# Exploring an antibody interface with a Pseudoalteromonas STAS domain

The target is a STAS domain-containing protein from Pseudoalteromonas. Its binding site spans two helical stretches and neighbouring loops, mixing hydrophobic patches with charged side chains. The binder is an antibody Fv, numbered sequentially along each chain.

Target sequence: MSKYSYQTRCGKVTLWTEQNILFACFEGNINESMIHYFSRALEQCRTEIHASTWGYISYSEKAIAATPEAYKLLVNTAKRCLQLGCVSAAYVLKSAIAKSQIEKMRKEIGMPEPLNQVLFADVSAAIEFVKSTLATPEKLSV

Starting design: VH: QVQLQQSGGGSVKPGGSLKLSCSASGFTVSNYLMSWVRQTPEKRLEWVASMYLRGGADYPDTVKGRFTISRDTVKNIVYLQMSSLRSEDTAMYYCVRTQNGDSYWGQGTTVTVSS VL: DVLLTQTPLSLPVSLGEQASISCRSSQSIDPSNLFNYFEWYLQKPGQSPKLLIYKTSNRFSGVPDRFSGSGSGTDFTLKISRVEAEDLGIYYCFQDDVDTKTFGGGTKLEIK

Here is the predicted structure of the unmutated complex.
């Protein structure tokens, strides 16, 4: 499985896949260049998944906040992922700002579940949730 | 073998309504981005609706508020509800499945809006 | 909205010759990431449109290698190195910027 990493002065992002789940780990402050890299790496990871539906996990305990420009790009990336077969998403976040941004994003792209139903204390719980959702596709979550 | 079988077209007067159907076989419609694309008599292609796997939808401004894409996941059918129809909505309407650089098109259904 | 302008509108060719179709976008397109997709479609007589090229230059499954796509920014090109009878029809360029999807006006490829 390929692993992708990009670091700036203020933050870092790492992506990898396990089976039908795409993972991203954001650290620090998230700027526009980081989301451009994230978007390209996500496309590479997604094409390595050999299923029409897949899951996403943000394991981002050290993420602080996205800039307004990075936030707009994240919204577009999330919307594209829905178009490309992402049917389940789960989050491991600690920053209040990061949580607020993700909750806003999810509302903008039309996700019905509030963030607290897809926010987990650790990555093992997030993995269990996404695997369960992928096994029963009628209960889709992003 | 992916197949998209369309029905429900016809002639209506301006201001009228029609509901188009797209019956899918060989795949589950909720696992793919499903779209409607129309072709005018002048052979121009225009996107008119998309429905996401989770059921959200997008539309161009030209039809937003008048057209609604929906689906029945039990019958495996995608619909296009068209209201407040105008003469410029006259076209061949195609149901389209898109995923992972893939694209399957139905056979087309003709809609004619004339006074 | 992103407008796509195709030229020429009609392209008569002899079998075995090269054909080149241009598509100009009213806005810059960067198809190297998830935000913009650029594609080419062929509609043969009496058929639905079929995908030829995705992400600017990738041939869709089963598309012969005589078809090639290129371009960046506002200018995109489809080339057919040796035209065959089955290549006749209307070619459309297409862009998808997440929020909107637009087609070019079409180029009819026909025999001289």
């Amino acid at each position: 499985m390929s692993k992708y990493s990009y670091q700036t002065r203020c933050g870092k992002v790492t992506l990898w896949t396990e089976q039908n789940i795409l993972f991203a780990c954001f650290e620090g402050n998230i700027n526009e260049s980081m989301i451009h890299y994230f978007s390209r790496a996500l496309e590479q990871c997604r094409t390595e998944i050999h299923a029409s539906t897949w899951g996403y996990i943000s394991y981002s305990e050290k993420a602080i906040a996205a800039t307004p420009e990075a936030y707009k790009l994240l919204v577009n990336t999330a919307k594209r992922c829905l178009q490309l077969g992402c049917v389940s998403a789960a989050y491991v976040l600690k920053s209040a700002i990061a949580k607020s941004q993700i909750e806003k994003m999810r509302k903008e792209i039309g996700m019905p579940e509030p963030l607290n139903q897809v926010l987990f204390a650790d990555v093992s719980a997030a993995i269990e949730f996404v695997k369960s959702t992928l096994a029963t596709p009628e209960k889709l979550s992003v | 073998q992916v197949q998209l079988q369309q029905s429900g077209g016809g002639s209506v007067k301006p201001g009228g309504s029609l509901k188009l159907s797209c019956s899918a076989s060989g795949f589950t419609v909720s696992n793919y981005l499903m779209s409607w694309v129309r072709q005018t008599p002048e052979k121009r292609l225009e996107w008119v609706a998309s429905m996401y796997l989770r059921g959200g939808a997008d539309y161009p401004d030209t039809v937003k508020g008048r057209f609604t894409i929906s689906r029945d996941t039990v019958k495996n059918i995608v619909y296009l509800q068209m209201s407040s129809l105008r003469s410029e909505d006259t076209a061949m309407y195609y149901c389209v499945r898109t995923q992972n650089g893939d694209s399957y098109w139905g056979q087309g259904t003709t809609v004619t809006v004339s006074s | 909205d992103v407008l796509l302008t195709q030229t020429p509108l009609s392209l008569p060719v002899s079998l075995g010759e090269q054909a080149s179709i241009s598509c100009r976008s009213s806005q810059s397109i960067d198809p190297s990431n998830l935000f913009n997709y650029f594609e080419w479609y062929l509609q043969k007589p009496g058929q639905s449109p079929k995908l030829l090229i995705y992400k600017t230059s990738n041939r869709f499954s089963g598309v012969p290698d005589r078809f090639s796509g290129s371009g960046s920014g506002t200018d995109f090109t489809l080339k057919i190195s040796r035209v065959e009878a089955e290549d006749l029809g209307i070619y459309y360029c297409f862009q998808d910027d997440v929020d909107t999807k637009t087609f070019g006006g079409g180029t009819k490829l026909e025999i001289k």

All structures and binding effects here are computed, so however plausible, they remain unmeasured predictions. Each mutant is built on and compared with the incumbent, the best design so far.

## Light-chain D97T

What's the binding verdict on light-chain D97T?

Prediction: no real change. In this CDR-L3 position, aspartate and threonine both only graze target R80, so the negative charge appears dispensable. The starting design remains the incumbent.

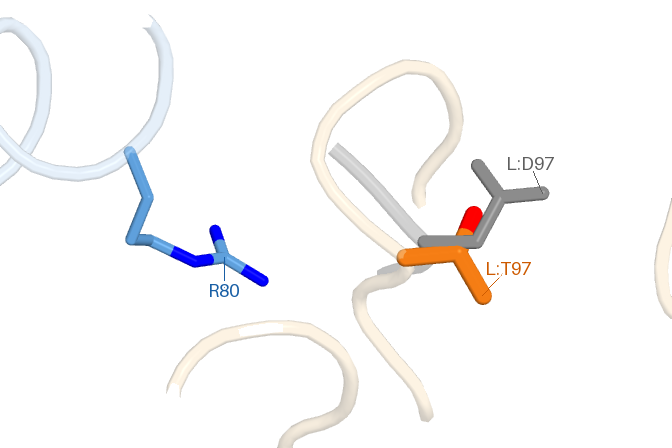
Light-chain D97T beside target R80, with the old side chain gray, the new one orange and target residues blue. These views use one predicted model apiece and draw its polar contacts as dashes; the text counts only contacts that most of the models share.

## Heavy-chain L53Y and light-chain D30I

If heavy-chain L53Y and light-chain D30I are made together, does binding suffer?

Prediction: no, it holds steady. In CDR-H2, tyrosine keeps leucine's contact with target V87 but trades G85 for T53. In CDR-L1, isoleucine loses aspartate's faint touch on target R40. Heavy-chain Y32 also leaves target S52. Neither change is kept.

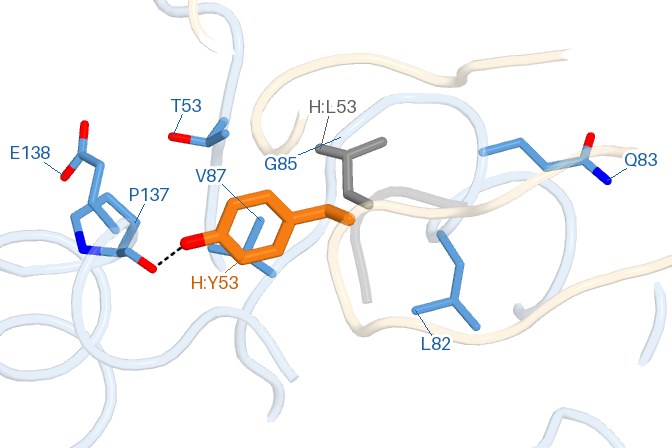
Heavy-chain L53Y near target T53, G85 and V87.

## Light-chain K101R

Does light-chain K101R loosen the hold on the target?

Prediction: no, the hold is about the same. The CDR-L3 lysine brushes target Q83, while arginine sits near the like charge of target R80, apparently at little cost. The incumbent stays.

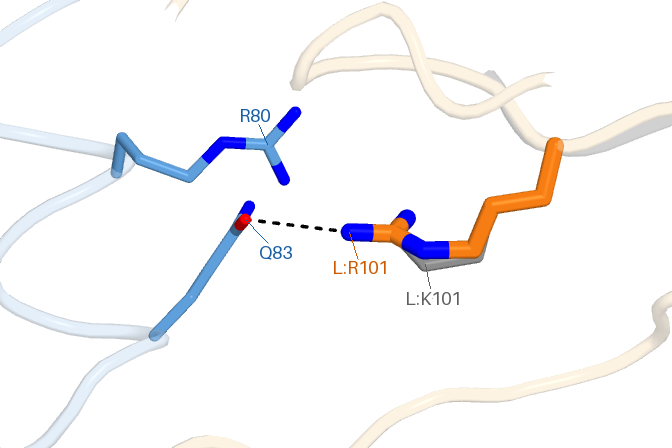
Light-chain K101R with target R80 and Q83.

## Light-chain F35M

What's the verdict on light-chain F35M?

Prediction: indifferent. The CDR-L1 phenylalanine rests against target H36, S39, L73, N76 and T77. Methionine gives up H36 and S39 but keeps the rest, suggesting that a flexible hydrophobic side chain can serve here. The change is not kept.

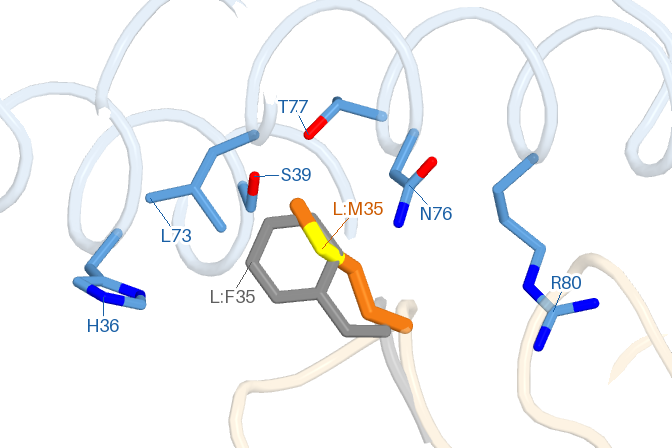
Light-chain F35M among target H36, S39, L73, N76 and T77.

## Heavy-chain G56I

Would binding suffer with heavy-chain G56I?

Prediction: no, it improves. The CDR-H2 glycine has no lasting target contact, whereas isoleucine lies against target G110 and M111. Heavy-chain R54 lets go of M111, and heavy-chain Y52 gains a hydrogen bond to target Q83. Covering more nonpolar surface plausibly helps. This mutant becomes the incumbent.

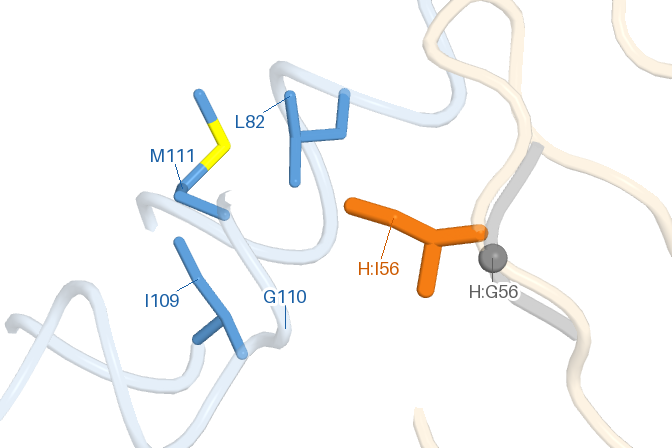
Heavy-chain G56I near target L82, I109, G110 and M111.

## Light-chain V98R

Does light-chain V98R reduce the binder's hold?

Prediction: yes, greatly. The CDR-L3 valine nestles against target N76, K79 and R80; with arginine, no reliable bound arrangement emerges. A long, positive side chain probably suits neither the space nor the neighbouring charges. Valine stays.

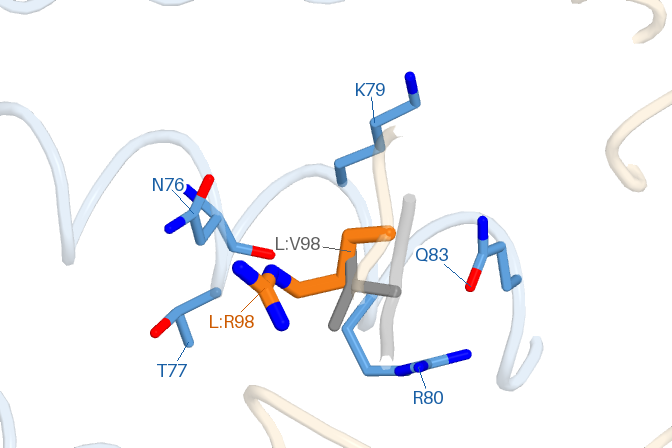
Light-chain V98R with target N76, K79, R80 and Q83.

## Light-chain K101R on the G56I background

What's the verdict on light-chain K101R with heavy-chain I56 present?

Prediction: no real change. Arginine again swaps a faint touch on target Q83 for proximity to R80. This position seems indifferent to which positive residue it carries, and the incumbent stays.

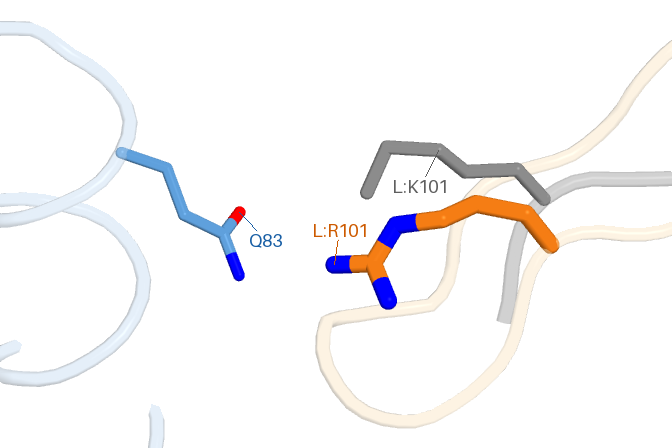
Light-chain K101R beside target Q83.

## Light-chain D97E

If light-chain D97E is made, does binding suffer?

Prediction: yes, it weakens. Glutamate, like aspartate, only skims target R80, and elsewhere heavy-chain R54 loses contact with target L140. The local contacts do not explain why glutamate costs something when threonine does not. Aspartate stays.

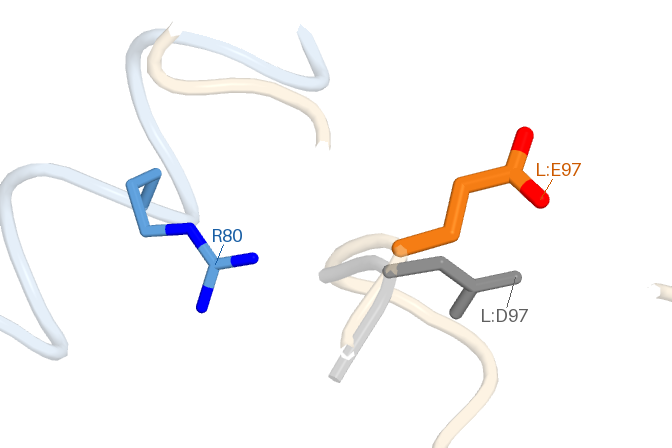
Light-chain D97E beside target R80.

## Light-chain L34K

Does light-chain L34K loosen the hold?

Prediction: yes, severely. The CDR-L1 leucine fits among target S39, L42, E43 and R80, and its backbone hydrogen-bonds to R80. Lysine retains only a glancing contact with E43. Despite that acidic neighbour, the spot appears to favor hydrophobic packing over positive charge. The incumbent stays.

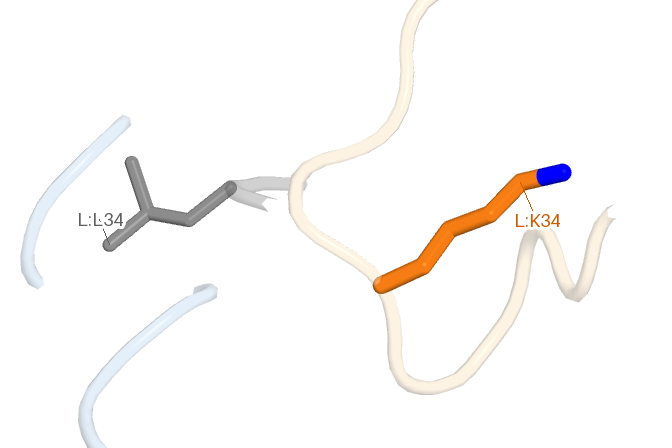
Light-chain L34K, with the old binder laid onto the new pose and no target residue close enough to draw.

## Heavy-chain L53P and light-chain S32D

What's the verdict on heavy-chain L53P with light-chain S32D?

Prediction: favorable, with much stronger binding. Proline meets target Q83 and G85, where leucine meets G85 and V87. Heavy-chain R54 now leans on target L82 and hydrogen-bonds to the V87 backbone, while heavy-chain Y52 reaches target K79. In CDR-L1, aspartate only brushes target R40, as serine does.

Proline restricts the backbone and may shape CDR-H2 favorably, but this pair alone cannot apportion credit. Both changes enter the new incumbent.

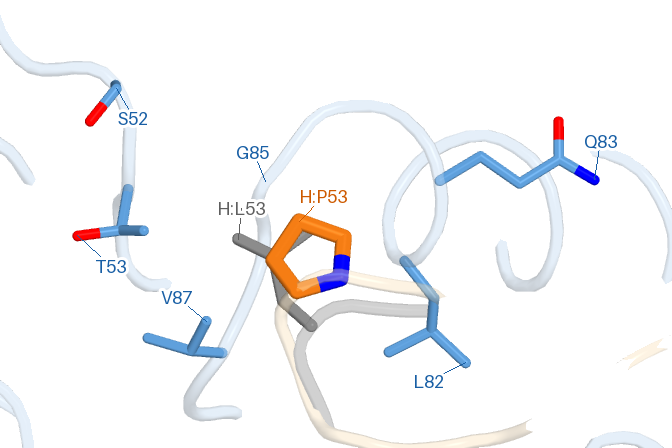
Heavy-chain L53P near target L82, Q83, G85 and V87.

## Heavy-chain N31S and P53F

Would binding suffer with heavy-chain N31S and P53F?

Prediction: yes, badly. In CDR-H1, asparagine rests on target T53, while serine only grazes S52 and T53. Phenylalanine spreads beyond proline's contacts to target T53, L84 and V87. However, heavy-chain Y52 and D58 lose target K79, and heavy-chain R54 loses target L82. Wider contact at one position may come at its neighbours' expense, though either change could be responsible. Neither is kept.

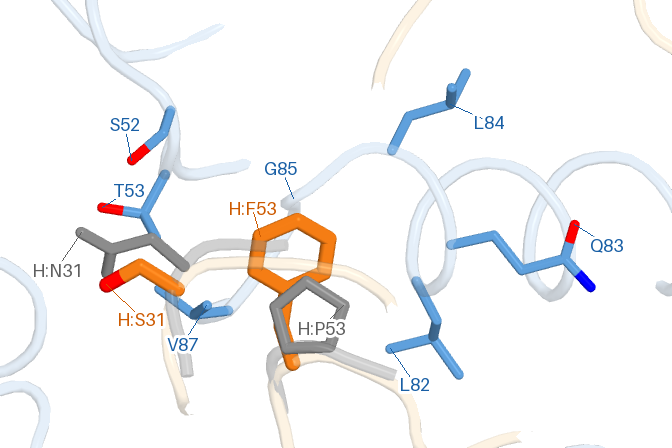
Heavy-chain P53F and N31S with target S52, T53, Q83, L84, G85 and V87.

## Light-chain F35L

Does light-chain F35L weaken the hold?

Prediction: no, it is essentially unaffected. Leucine keeps target S39, N76 and T77 but loses H36 and L73, while light-chain N33 picks up target R40. As with methionine, an aromatic ring seems optional. The incumbent keeps phenylalanine.

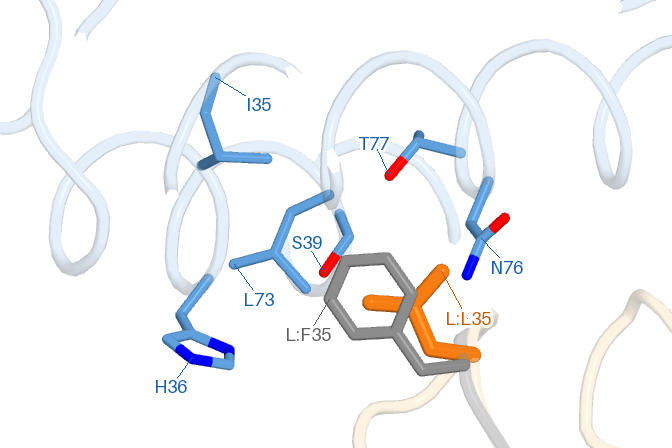
Light-chain F35L among target H36, S39, L73, N76 and T77.

## Heavy-chain Y52G and P53F

What's the verdict on heavy-chain Y52G with P53F?

Prediction: unfavorable, with much weaker binding. Glycine forfeits tyrosine's packing against target K79, L82 and Q83, and its hydrogen bond to Q83. Phenylalanine again spreads widely, but heavy-chain R54 loses target L82 and its hydrogen bond to V87, and heavy-chain D58 loses its salt bridge to target K79. The cost cannot be divided between the changes. The incumbent stays.

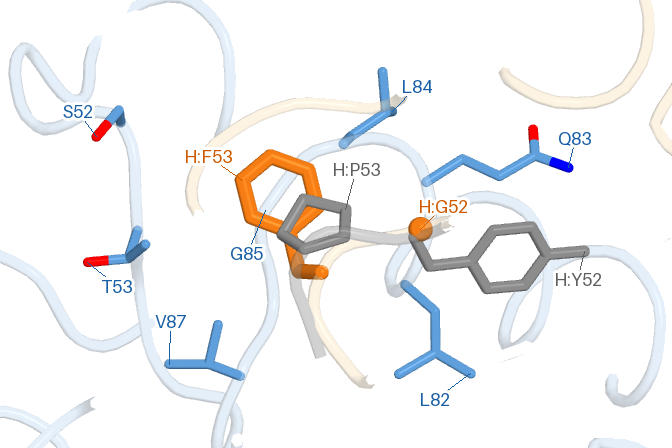
Heavy-chain P53F and Y52G with target T53, L82, Q83, L84, G85 and V87.

## Heavy-chain L33T

If heavy-chain L33T is made, does binding suffer?

Prediction: no, it holds steady. The CDR-H1 leucine presses against target Q83, whereas threonine hydrogen-bonds to that residue's backbone. Nearby, heavy-chain R54 and I56 gain contacts while Y52 and P53 lose some. The exchanges appear to balance, and leucine stays.

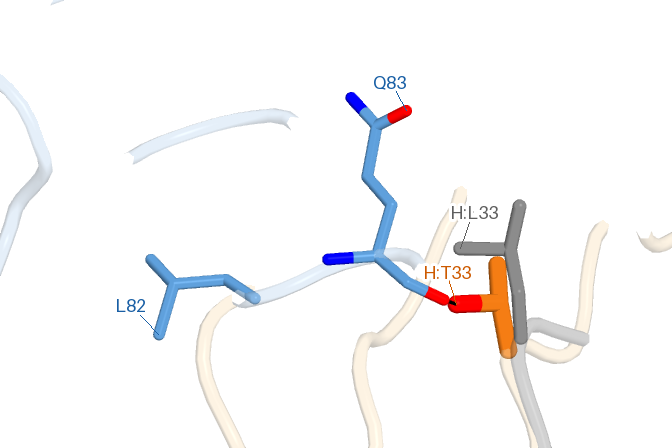
Heavy-chain L33T beside target L82 and Q83.

## Heavy-chain Y32F

Does heavy-chain Y32F reduce the hold?

Prediction: no, it stays much the same. Without its hydroxyl, this CDR-H1 ring goes from resting on target S52 to just skimming it, so that contact probably contributes little. The change is not kept.

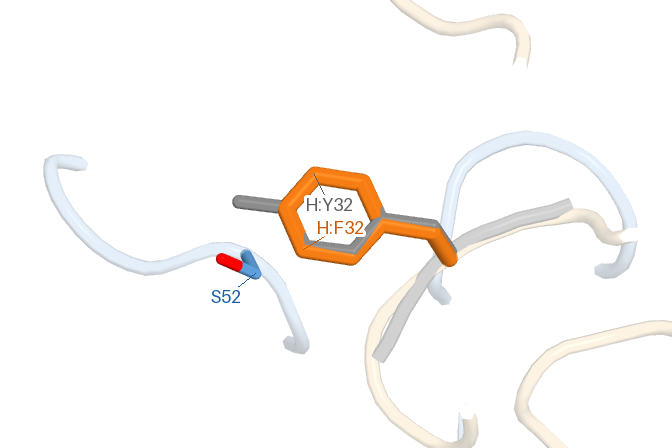
Heavy-chain Y32F beside target S52.

## Heavy-chain P53L

What's the verdict on heavy-chain P53L?

Prediction: unfavorable, with much weaker binding. Leucine regains target V87 and leaves Q83, while heavy-chain R54 loses both its packing on target L82 and its hydrogen bond to the V87 backbone.

Because light-chain D32 remains, this reversal isolates the proline as important. Every replacement of that proline also separates heavy-chain R54 from target L82, supporting the idea that it positions the loop. The incumbent stays.

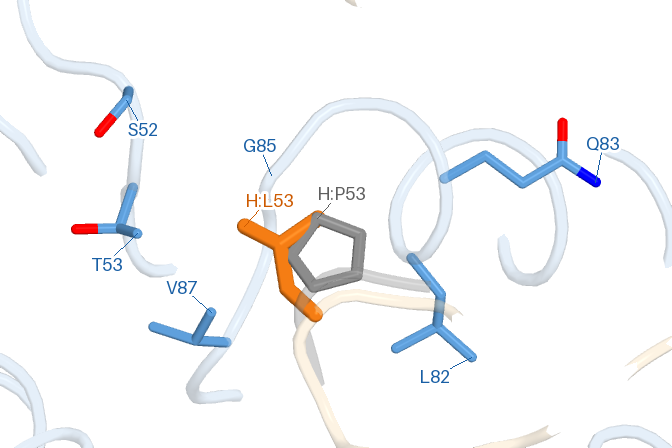
Heavy-chain P53L near target L82, Q83, G85 and V87.

## The resulting design

The best design carries heavy-chain G56I and L53P plus light-chain S32D. It is predicted to bind far better than the start, with a confidently modelled interface.

Final design: VH: QVQLQQSGGGSVKPGGSLKLSCSASGFTVSNYLMSWVRQTPEKRLEWVASMYPRGIADYPDTVKGRFTISRDTVKNIVYLQMSSLRSEDTAMYYCVRTQNGDSYWGQGTTVTVSS VL: DVLLTQTPLSLPVSLGEQASISCRSSQSIDPDNLFNYFEWYLQKPGQSPKLLIYKTSNRFSGVPDRFSGSGSGTDFTLKISRVEAEDLGIYYCFQDDVDTKTFGGGTKLEIK

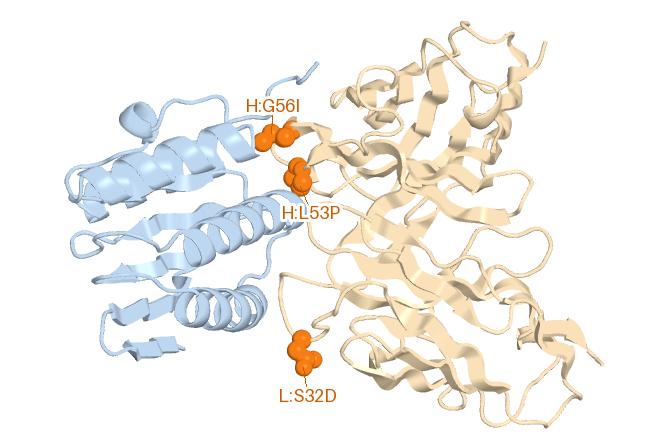
The whole final complex, with the target pale blue, the binder pale orange and side chains that differ from the start as orange spheres.

## What this target wants from a binder

The modelled interface centres on the target helix bearing K79, R80 and Q83. In the heavy chain, the predictions favor proline at 53, flanked by Y52 against target K79, L82 and Q83, and R54 reaching target L82, V87 and E113. They also favor isoleucine over glycine at heavy-chain 56, although its contacts with target G110 and M111 are not a steady feature of the final model.

In the light chain, the predictions favor hydrophobic L34 and compact V98, while position 35 accepts phenylalanine, methionine or leucine. Acidic residues meet the helix's positive charges: light-chain D96 pairs with target R80, and light-chain D99 and heavy-chain D58 with target K79. These acidic residues are not varied here, and the separate value of light-chain D32 is unresolved.

The predictions argue against lysine at light-chain 34, arginine at light-chain 98, glutamate at light-chain 97, and exchanging heavy-chain P53 for leucine or, at least in the pairs tried, phenylalanine. Overall, they favor snug hydrophobic packing and a well-positioned CDR-H2 over simply touching more of the target.